Q: The target is bacterial 2-amino-4-hydroxy-6-hydroxymethyldihydropteridine pyrophosphokinase: MKRQVIVAVVYLSIGSNMDDPEGSVAGAIGEILKDEGVELIGQGGYYETEPQGKLDQPWFVNTAVALKVDFSAGAALDKIKEIENKMGRKRSVKWGPRKIDIDIIFYDDLIVDTADLKIPHPLAAERRFVLRPLKDIDPDLTHPQLGKTVSELLNEIPEGRQRMRKIEAP

The starting antibody Fv, numbered sequentially along each chain, is: VH: EVQLEQSGAELMKPGASVKISCKATGYIVTDFQMEWIKQRPGHSLEWIGEIDIEEGETYYNEKVKGKVTFTADASSNTAYMQLSSLTSEDSAVYYCARLTQLSAYWGQGTTLTVSS VL: DIELTQSPATLSVTPGDSVSLSCRASQSVVNMFHWYQQKSHESPRLLIKYATKLDSGIPSRFSGSGSGTDFTLSINSVETEDFGVYFCQQLQSSPTTFGGGTKLDIK

In silico complex, binder last:
Amino acid sequence: MKRQVIVAVVYLSIGSNMDDPEGSVAGAIGEILKDEGVELIGQGGYYETEPQGKLDQPWFVNTAVALKVDFSAGAALDKIKEIENKMGRKRSVKWGPRKIDIDIIFYDDLIVDTADLKIPHPLAAERRFVLRPLKDIDPDLTHPQLGKTVSELLNEIPEGRQRMRKIEAP
Amino acid sequence: EVQLEQSGAELMKPGASVKISCKATGYIVTDFQMEWIKQRPGHSLEWIGEIDIEEGETYYNEKVKGKVTFTADASSNTAYMQLSSLTSEDSAVYYCARLTQLSAYWGQGTTLTVSS
Amino acid sequence: DIELTQSPATLSVTPGDSVSLSCRASQSVVNMFHWYQQKSHESPRLLIKYATKLDSGIPSRFSGSGSGTDFTLSINSVETEDFGVYFCQQLQSSPTTFGGGTKLDIK
């Protein structure tokens, strides 16, 4: 009996602002890459980024990865949640400090809008900390709903908003 | 390794303009934001602003808005700060820097003296 | 803007003394906070990052403590090379700001 072969490209946004945020982000990538169904095909730069919402918290470190995967978008979500739980995600306050936060931004050109999964990520097009590392991977990466590249979307964010700085990779 | 080399001291008259350079070695200047800092004698360090050279975005301290312009030249790996309409209050040492939560690299400073 | 108030303005000590320098922020900066040393005619040198972490190559006689609004730089057994001015910096809010400095002088 022949199984369907899945080959898809998934783009993840990864962030942390607790403990050792650079080490936490790199560690999460290490956990992701333990899966035999995952191949790293691109990675963005690391950035210090201004917190959104609650401003009385440390700045985040953010990056992005492009992964070639052999599993569905739903399976990707399940695997991500497992890694977040393993790495001690805490929900003491909404918008508060996070050990690790992993979001699916794109899964090929797929559009998913269910209660449990939204792809493309609904806020990605408005977030500099998502778009800038994705531009490092592929400036021509195109949002399947908006028809705009990550470069174009990034340029639409008002100057002086959502401050960030590129840092050395850990 | 990473070094920021600034242009030499400047003696200027009031009302003139000056352009201070900051040449990066040990990294590609477009890879990281460049910050500019002012230090007047007897005063604290004052952040002037920063330029994201890759994106061409500039962020200025409101206190210096209209006084300062940041530019860069990727081919020479050099950032620039231009000060206009100079007054004696602009007499200071000016630093370029690459500042993060993890690292700090400072230029050697450029002394600007504005006197009639 | 977040104001950083350093105290004392000047501190005169003999080599071998231990000292503490204070920096107070007008609002919380959590731990987005650095300490610098600046010697005469030199650019600032990073000593302490994230309020408590020694930068590479900084002697262990330097230490930082505090979070939120109250920060302390400690020097255990001051050496002659430690004399100069010490600045604090916050990076939590734009614009980044610096304290007025504490001058560490030989007695």

A: Every structure and outcome here is a computed prediction, without experimental confirmation.

Q: The starting design, our first template, has no reliable pose to show what heavy Asp31 touches. Is the effect of heavy Asp31→Glu, in CDR-H1, positive, negative or null?

A: Positive for predicted affinity, so this mutant becomes the template. Glu31 only grazes target Lys166. A longer acidic side chain may reach toward that positive charge, but so faint a contact explains little.

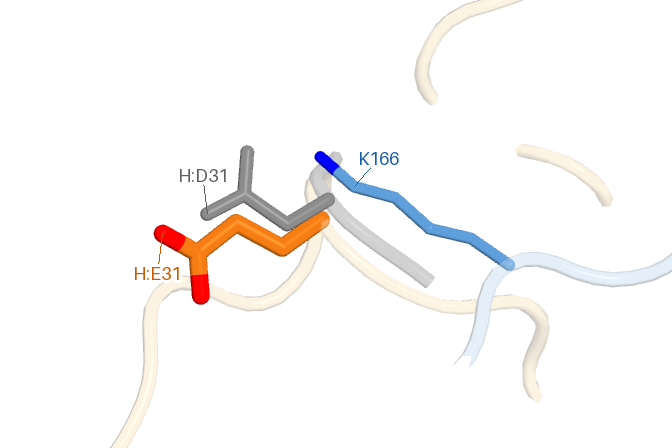
Heavy Asp31→Glu beside target Lys166, with the old side chain gray, the new one orange and target residues blue. Throughout, dashed lines are the polar contacts of just the one model drawn; the discussion ignores those that don't recur across predictions.

Q: Heavy Arg98, in CDR-H3, forms a salt bridge with target Glu168. After Arg98→Tyr, how well does the antibody bind?

A: Far less well, by prediction, and the template stays. The mutant has no dependable pose, probably because neutral tyrosine cannot replace the charge pairing.

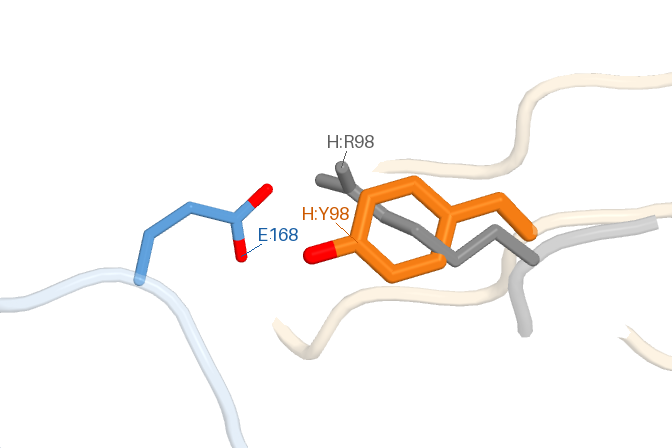
Heavy Arg98→Tyr laid onto the earlier design's pose, with target Glu168.

Q: Heavy Phe32, in CDR-H1, rests against target Lys166, Ile167 and Glu168. Is it true that Phe32→Asn weakens binding, or does it hold up?

A: Predicted binding is much weaker, so Phe32 stays. The antibody can no longer be placed with confidence. A small polar amide presumably cannot cover the stretch that the ring does.

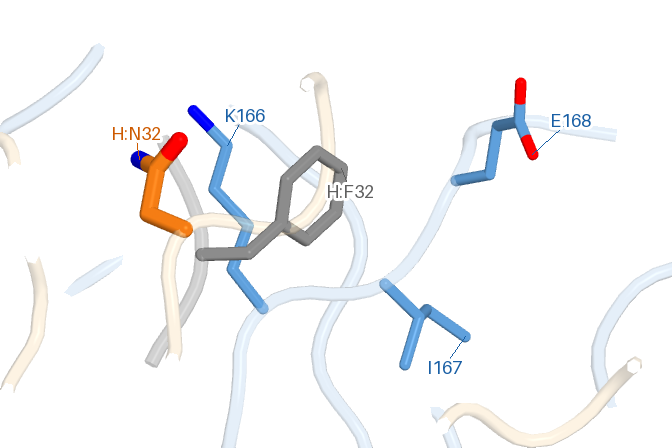
Heavy Phe32→Asn with target Lys166, Ile167 and Glu168.

Q: Light Gln92, in CDR-L3, hydrogen-bonds to the backbone of target Leu55 and Gln57, while its own backbone bonds to target Trp59. Does Gln92→Arg improve or worsen binding?

A: It greatly worsens modelled binding and is dropped. No reliable pose remains. Glutamine's amide likely fits this target loop in a way that the longer, charged arginine cannot.

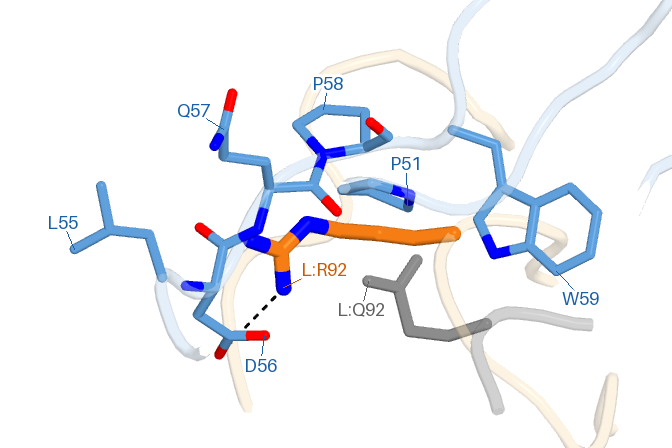
Light Gln92→Arg with target Leu55, Gln57, Trp59 and their neighbors.

Q: Heavy Thr100, in CDR-H3, lies against target Ile167. Imagine a mutant differing from the template only by Thr100→Asn. How would its affinity compare?

A: Its predicted affinity is much higher, making it the new template. Asn100 keeps the Ile167 contact and adds hydrogen bonds to target Glu168 and the backbone of target Lys166. The amide seems to reach partners that threonine's hydroxyl cannot.

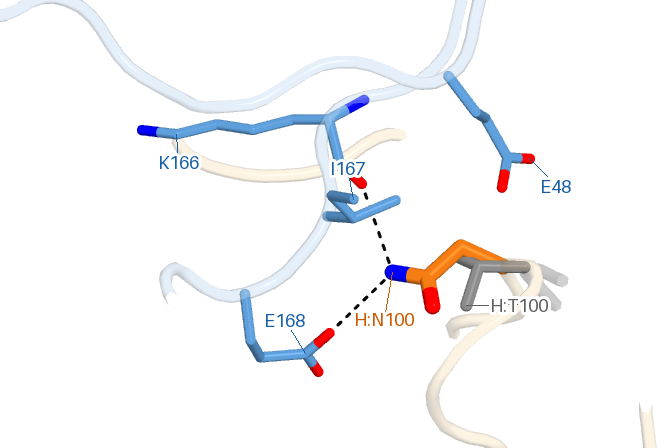
Heavy Thr100→Asn with target Glu48, Lys166, Ile167 and Glu168.

Q: Heavy Phe32 covers target Lys166 through Glu168, and heavy Ser103, in CDR-H3, hydrogen-bonds to that glutamate. Do Phe32→Val and Ser103→Phe together alter recognition?

A: Yes, predicted recognition is severely compromised, and neither is kept. No convincing pose emerges. Valine removes a ring and phenylalanine replaces a hydroxyl with bulk, so either or both could be responsible.

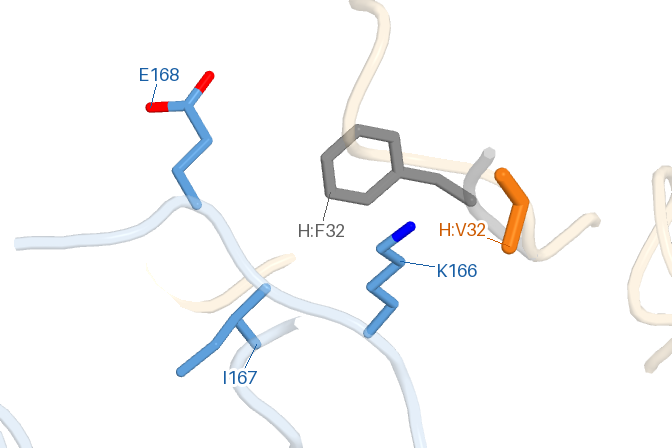
Heavy Phe32→Val with target Lys166, Ile167 and Glu168.

Q: Heavy Gln101, in CDR-H3, touches target Glu48 and hydrogen-bonds to it through both side chain and backbone. Is the effect of Gln101→Arg positive, negative or null?

A: Positive for computed affinity, and it joins the template. Arg101 keeps the backbone bond, forms salt bridges with target Glu22 and Glu48, and lies along target Glu48, Val61 and Ile167. Heavy Asn100 and Leu102 gain packing, though light Gln92 loses its bond to target Trp59. Charge or broader packing could explain the gain.

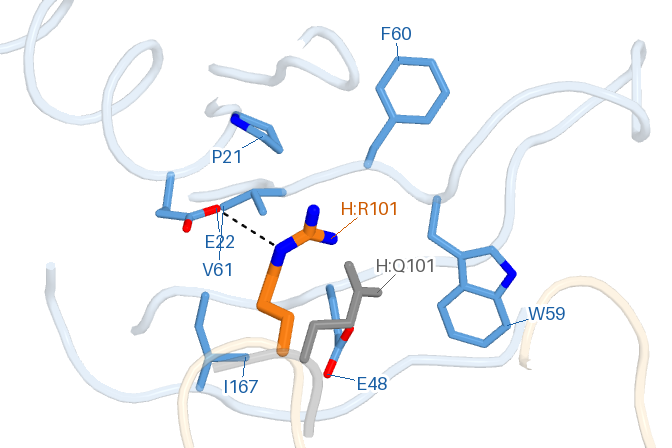
Heavy Gln101→Arg with target Glu22, Glu48, Val61 and Ile167.

Q: Heavy Arg101 holds those salt bridges, while light Leu91, in CDR-L3, just brushes target Trp59. After heavy Arg101→Gln with light Leu91→Phe, how well does the antibody bind?

A: Less well, the prediction says, so the template stands. Gln101 contacts only target Glu48, and Phe91 still just brushes Trp59. Undoing the previous gain is the likely cause, though the light mutation's own effect is not isolated.

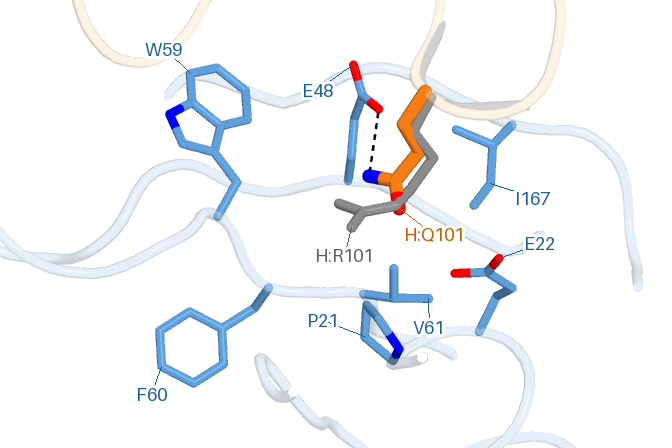
Heavy Arg101→Gln with target Glu22, Glu48, Val61 and Ile167.

Q: Heavy Asn100 touches target Arg165 and Ile167 and hydrogen-bonds to target Glu168 and the Lys166 backbone. Is it true that Asn100→Phe weakens binding, or does it hold up?

A: Modelled binding falls sharply, so Asn100 stays. Phe100 makes no lasting target contact, heavy Arg101 loses its backbone bond to target Glu48, and heavy Leu102 leaves target Ile167. The ring cannot supply the amide's hydrogen bonds and seems to disturb its neighbors.

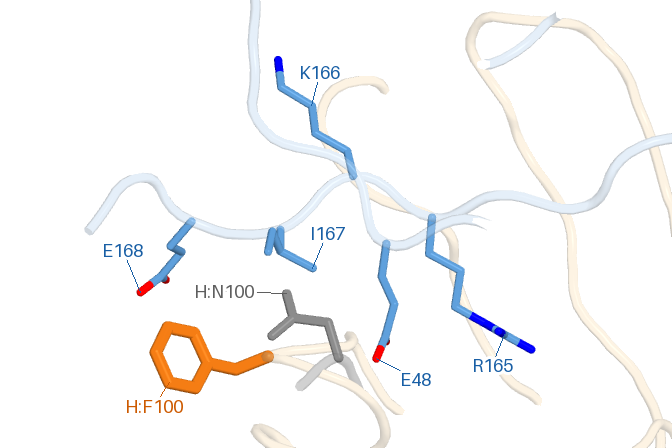
Heavy Asn100→Phe with target Glu48 and Arg165 through Glu168.

Q: Heavy Leu102, in CDR-H3, nestles against target Glu22, Ile167 and Glu168. Does Leu102→Phe improve or worsen binding?

A: It worsens predicted binding and is set aside. Phe102 keeps Glu22 and Ile167 but loses Glu168, and heavy Asn100 comes off target Arg165, although heavy Asp52 gains a salt bridge with target Arg132. A flat ring may fit here less well than branched leucine.

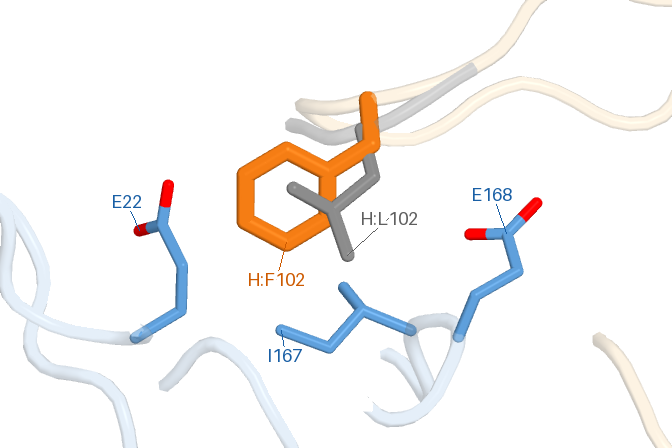
Heavy Leu102→Phe with target Glu22, Ile167 and Glu168.

Q: Heavy Arg101 pairs with target Glu22 and Glu48 and touches target Val61 and Ile167. With Arg101→Met as the only difference, how would affinity compare?

A: Expected affinity is roughly unchanged, and the template keeps arginine. Met101 lacks the salt bridges but preserves the backbone bond to Glu48 and the packing against Glu48, Val61 and Ile167, while a few contacts elsewhere lapse. This suggests that arginine's advantage over glutamine owes more to packing than to charge.

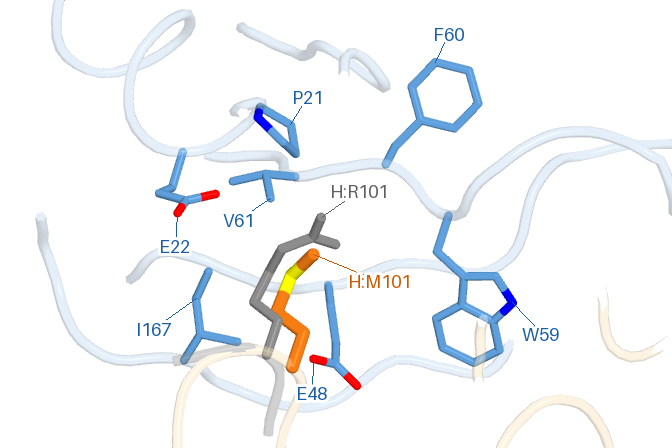
Heavy Arg101→Met with target Glu22, Glu48, Val61 and Ile167.

Q: Heavy Glu50, in CDR-H2, forms salt bridges with target Arg163 and Arg165, as heavy Arg101 does with target Glu22 and Glu48. Do Glu50→Arg and Arg101→Gln together alter recognition?

A: Yes, computed recognition suffers badly, and both are discarded. There is no trustworthy pose. Arginine at heavy 50 would face two positive residues, and that repulsion plausibly adds to the cost already seen for Gln101.

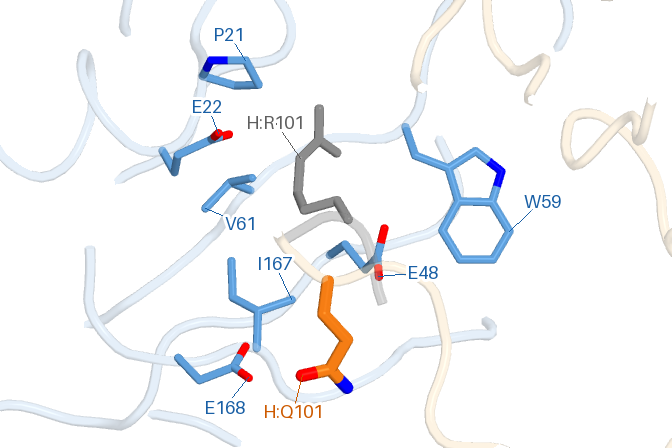
Heavy Arg101→Gln laid onto the earlier design's pose, with target Glu22, Glu48, Val61 and Ile167.

Q: Heavy Thr58, in CDR-H2, skims target Glu159, and heavy Leu102 meets target Glu22, Ile167 and Glu168. Is the effect of Thr58→Asp with Leu102→His positive, negative or null?

A: Negative for predicted affinity, so the template is unchanged. Asp58 still skims Glu159. His102 hydrogen-bonds to Glu22 but loses Glu168, and target Arg165 loses contacts with heavy Glu35 and Asn100. The resemblance to Phe102 suggests that rings fit poorly here, but placing Asp58 near another acid could also contribute.

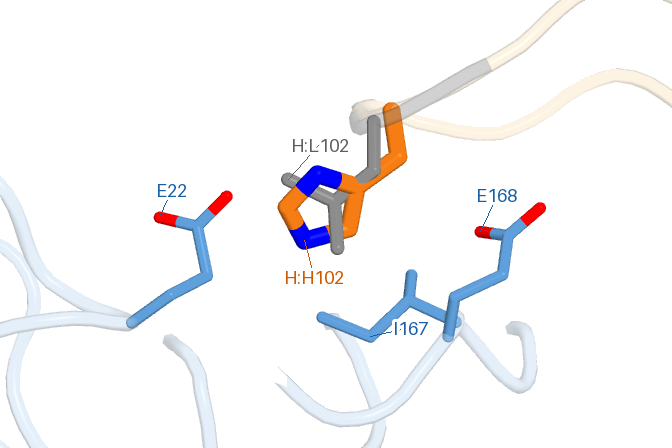
Heavy Leu102→His with target Glu22, Ile167 and Glu168.

Q: In CDR-H1, heavy Gln33 bonds to the backbone of target Met164 and touches target Arg165, which forms a salt bridge with heavy Glu35. After Gln33→Asn and Glu35→Trp, how well does the antibody bind?

A: Better, by prediction, and both enter the template. Asn33 and Trp35 both lie against Arg165. Heavy Asp52 gains a salt bridge with target Arg132 and heavy Glu55 touches target Lys135, while heavy Arg101 loses its bridge to target Glu48. Tryptophan's broad ring often suits arginine, but neither mutation can be credited alone.

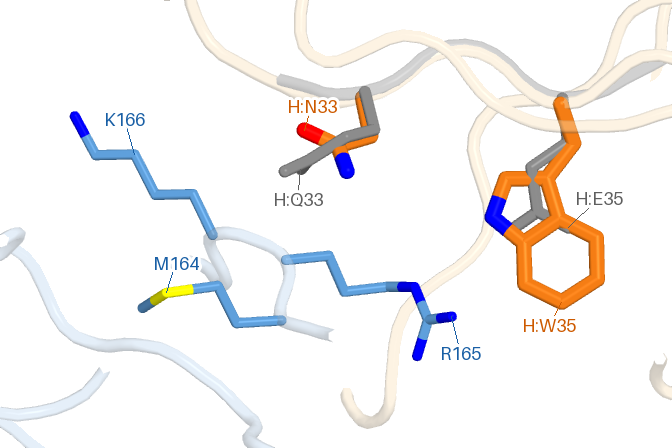
Heavy Gln33→Asn and Glu35→Trp with target Met164, Arg165 and Lys166.

Q: Heavy Phe32 covers target Lys166 through Glu168, and heavy Glu57, in CDR-H2, forms a salt bridge with target Arg128. Is it true that Phe32→Tyr with Glu57→Ile weakens binding, or does it hold up?

A: Modelled binding is stronger, and both are carried forward. Tyr32 keeps the ring's contacts, while Ile57 trades the salt bridge for packing against target Glu159. Heavy Arg101 regains its bridge to target Glu48, light Ser94 settles against target Arg163, and heavy Glu54 no longer sits close to target Asp136. Better packing and less repulsion may both help, though each mutation's share is unknown.

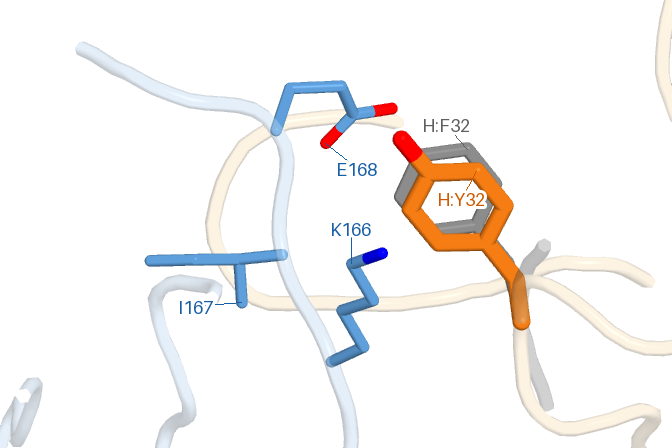
Heavy Phe32→Tyr with target Lys166, Ile167 and Glu168.

Q: Heavy Asp52, in CDR-H2, has no persistent target contact in this template. Does Asp52→Leu improve or worsen binding?

A: It worsens predicted binding greatly, so Asp52 stays. Leu52 has no persistent contact either, so the contacts do not explain the loss. Aspartate may support the loop's shape or complement target Arg132, its partner in some earlier mutants.

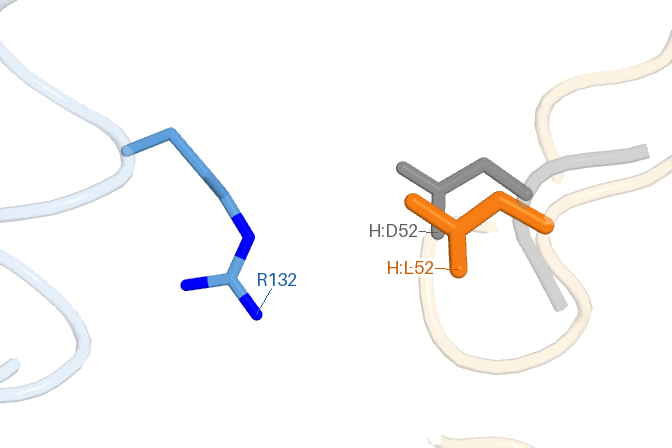
Heavy Asp52→Leu with target Arg132.

Q: Heavy Ile28, in CDR-H1, makes no lasting contact with the target. With Ile28→Pro alone, how would affinity compare?

A: Computed affinity is comparable, and the template stays. Pro28 also remains clear of the target, which may be why it is tolerated. Heavy Glu31 gains packing and a salt bridge with target Lys166, without evident benefit.

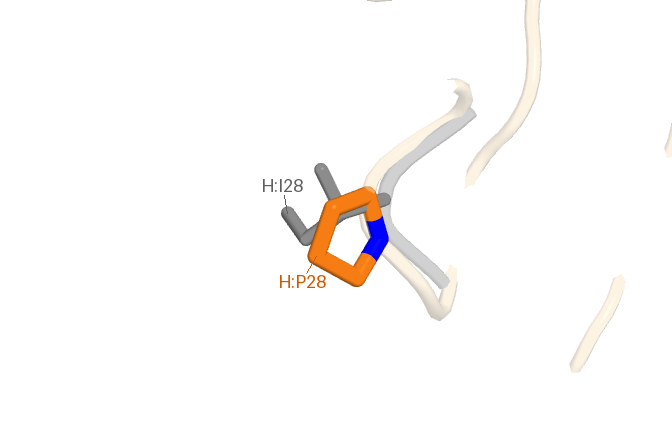
Heavy Ile28→Pro, with no target residue close enough to be drawn.

Q: Which design is best overall?

A: The template carrying heavy Asp31→Glu, Phe32→Tyr, Gln33→Asn, Glu35→Trp, Glu57→Ile, Thr100→Asn and Gln101→Arg. It has a confidently modelled interface and is predicted to bind far better than the start. Its sequence is: VH: EVQLEQSGAELMKPGASVKISCKATGYIVTEYNMWWIKQRPGHSLEWIGEIDIEEGITYYNEKVKGKVTFTADASSNTAYMQLSSLTSEDSAVYYCARLNRLSAYWGQGTTLTVSS VL: DIELTQSPATLSVTPGDSVSLSCRASQSVVNMFHWYQQKSHESPRLLIKYATKLDSGIPSRFSGSGSGTDFTLSINSVETEDFGVYFCQQLQSSPTTFGGGTKLDIK

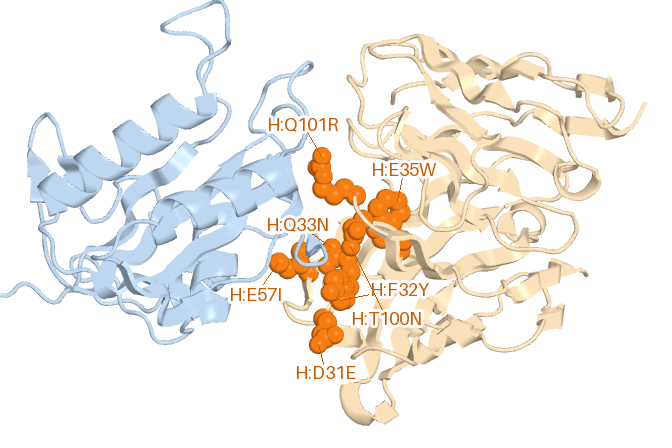
The whole final complex, with the target pale blue, the antibody pale orange and side chains that differ from the start as orange spheres.

Q: What does this target want from a binder?

A: The predictions favor a close grip on target Arg163 through Glu168. That means an aromatic ring at heavy 32, a compact hydrogen-bonding amide at heavy 100, and heavy Arg98 and Ser103 as partners for Glu168. Heavy Asn33, Trp35 and Glu50 surround target Arg165. Heavy 101 favors a long side chain that reaches target Val61 and Ile167, with charge apparently optional, and heavy 102 favors leucine.

Around this core, the modelled interface sets heavy Glu54 and Glu55 against the target's helical Arg132 and Lys135 patch, and heavy Ile57 and Tyr59 against the target loop from Glu159 to Arg163. Light Val30, Met32 and Gln92 hold the target loop from Leu55 to Trp59.

The predictions argue against rings at heavy 100 or 102, a small side chain at heavy 32, tyrosine at heavy 98, and arginine at light 92 or, less certainly, heavy 50. They also favor keeping heavy Asp52, since a residue without a steady contact is not necessarily free to change.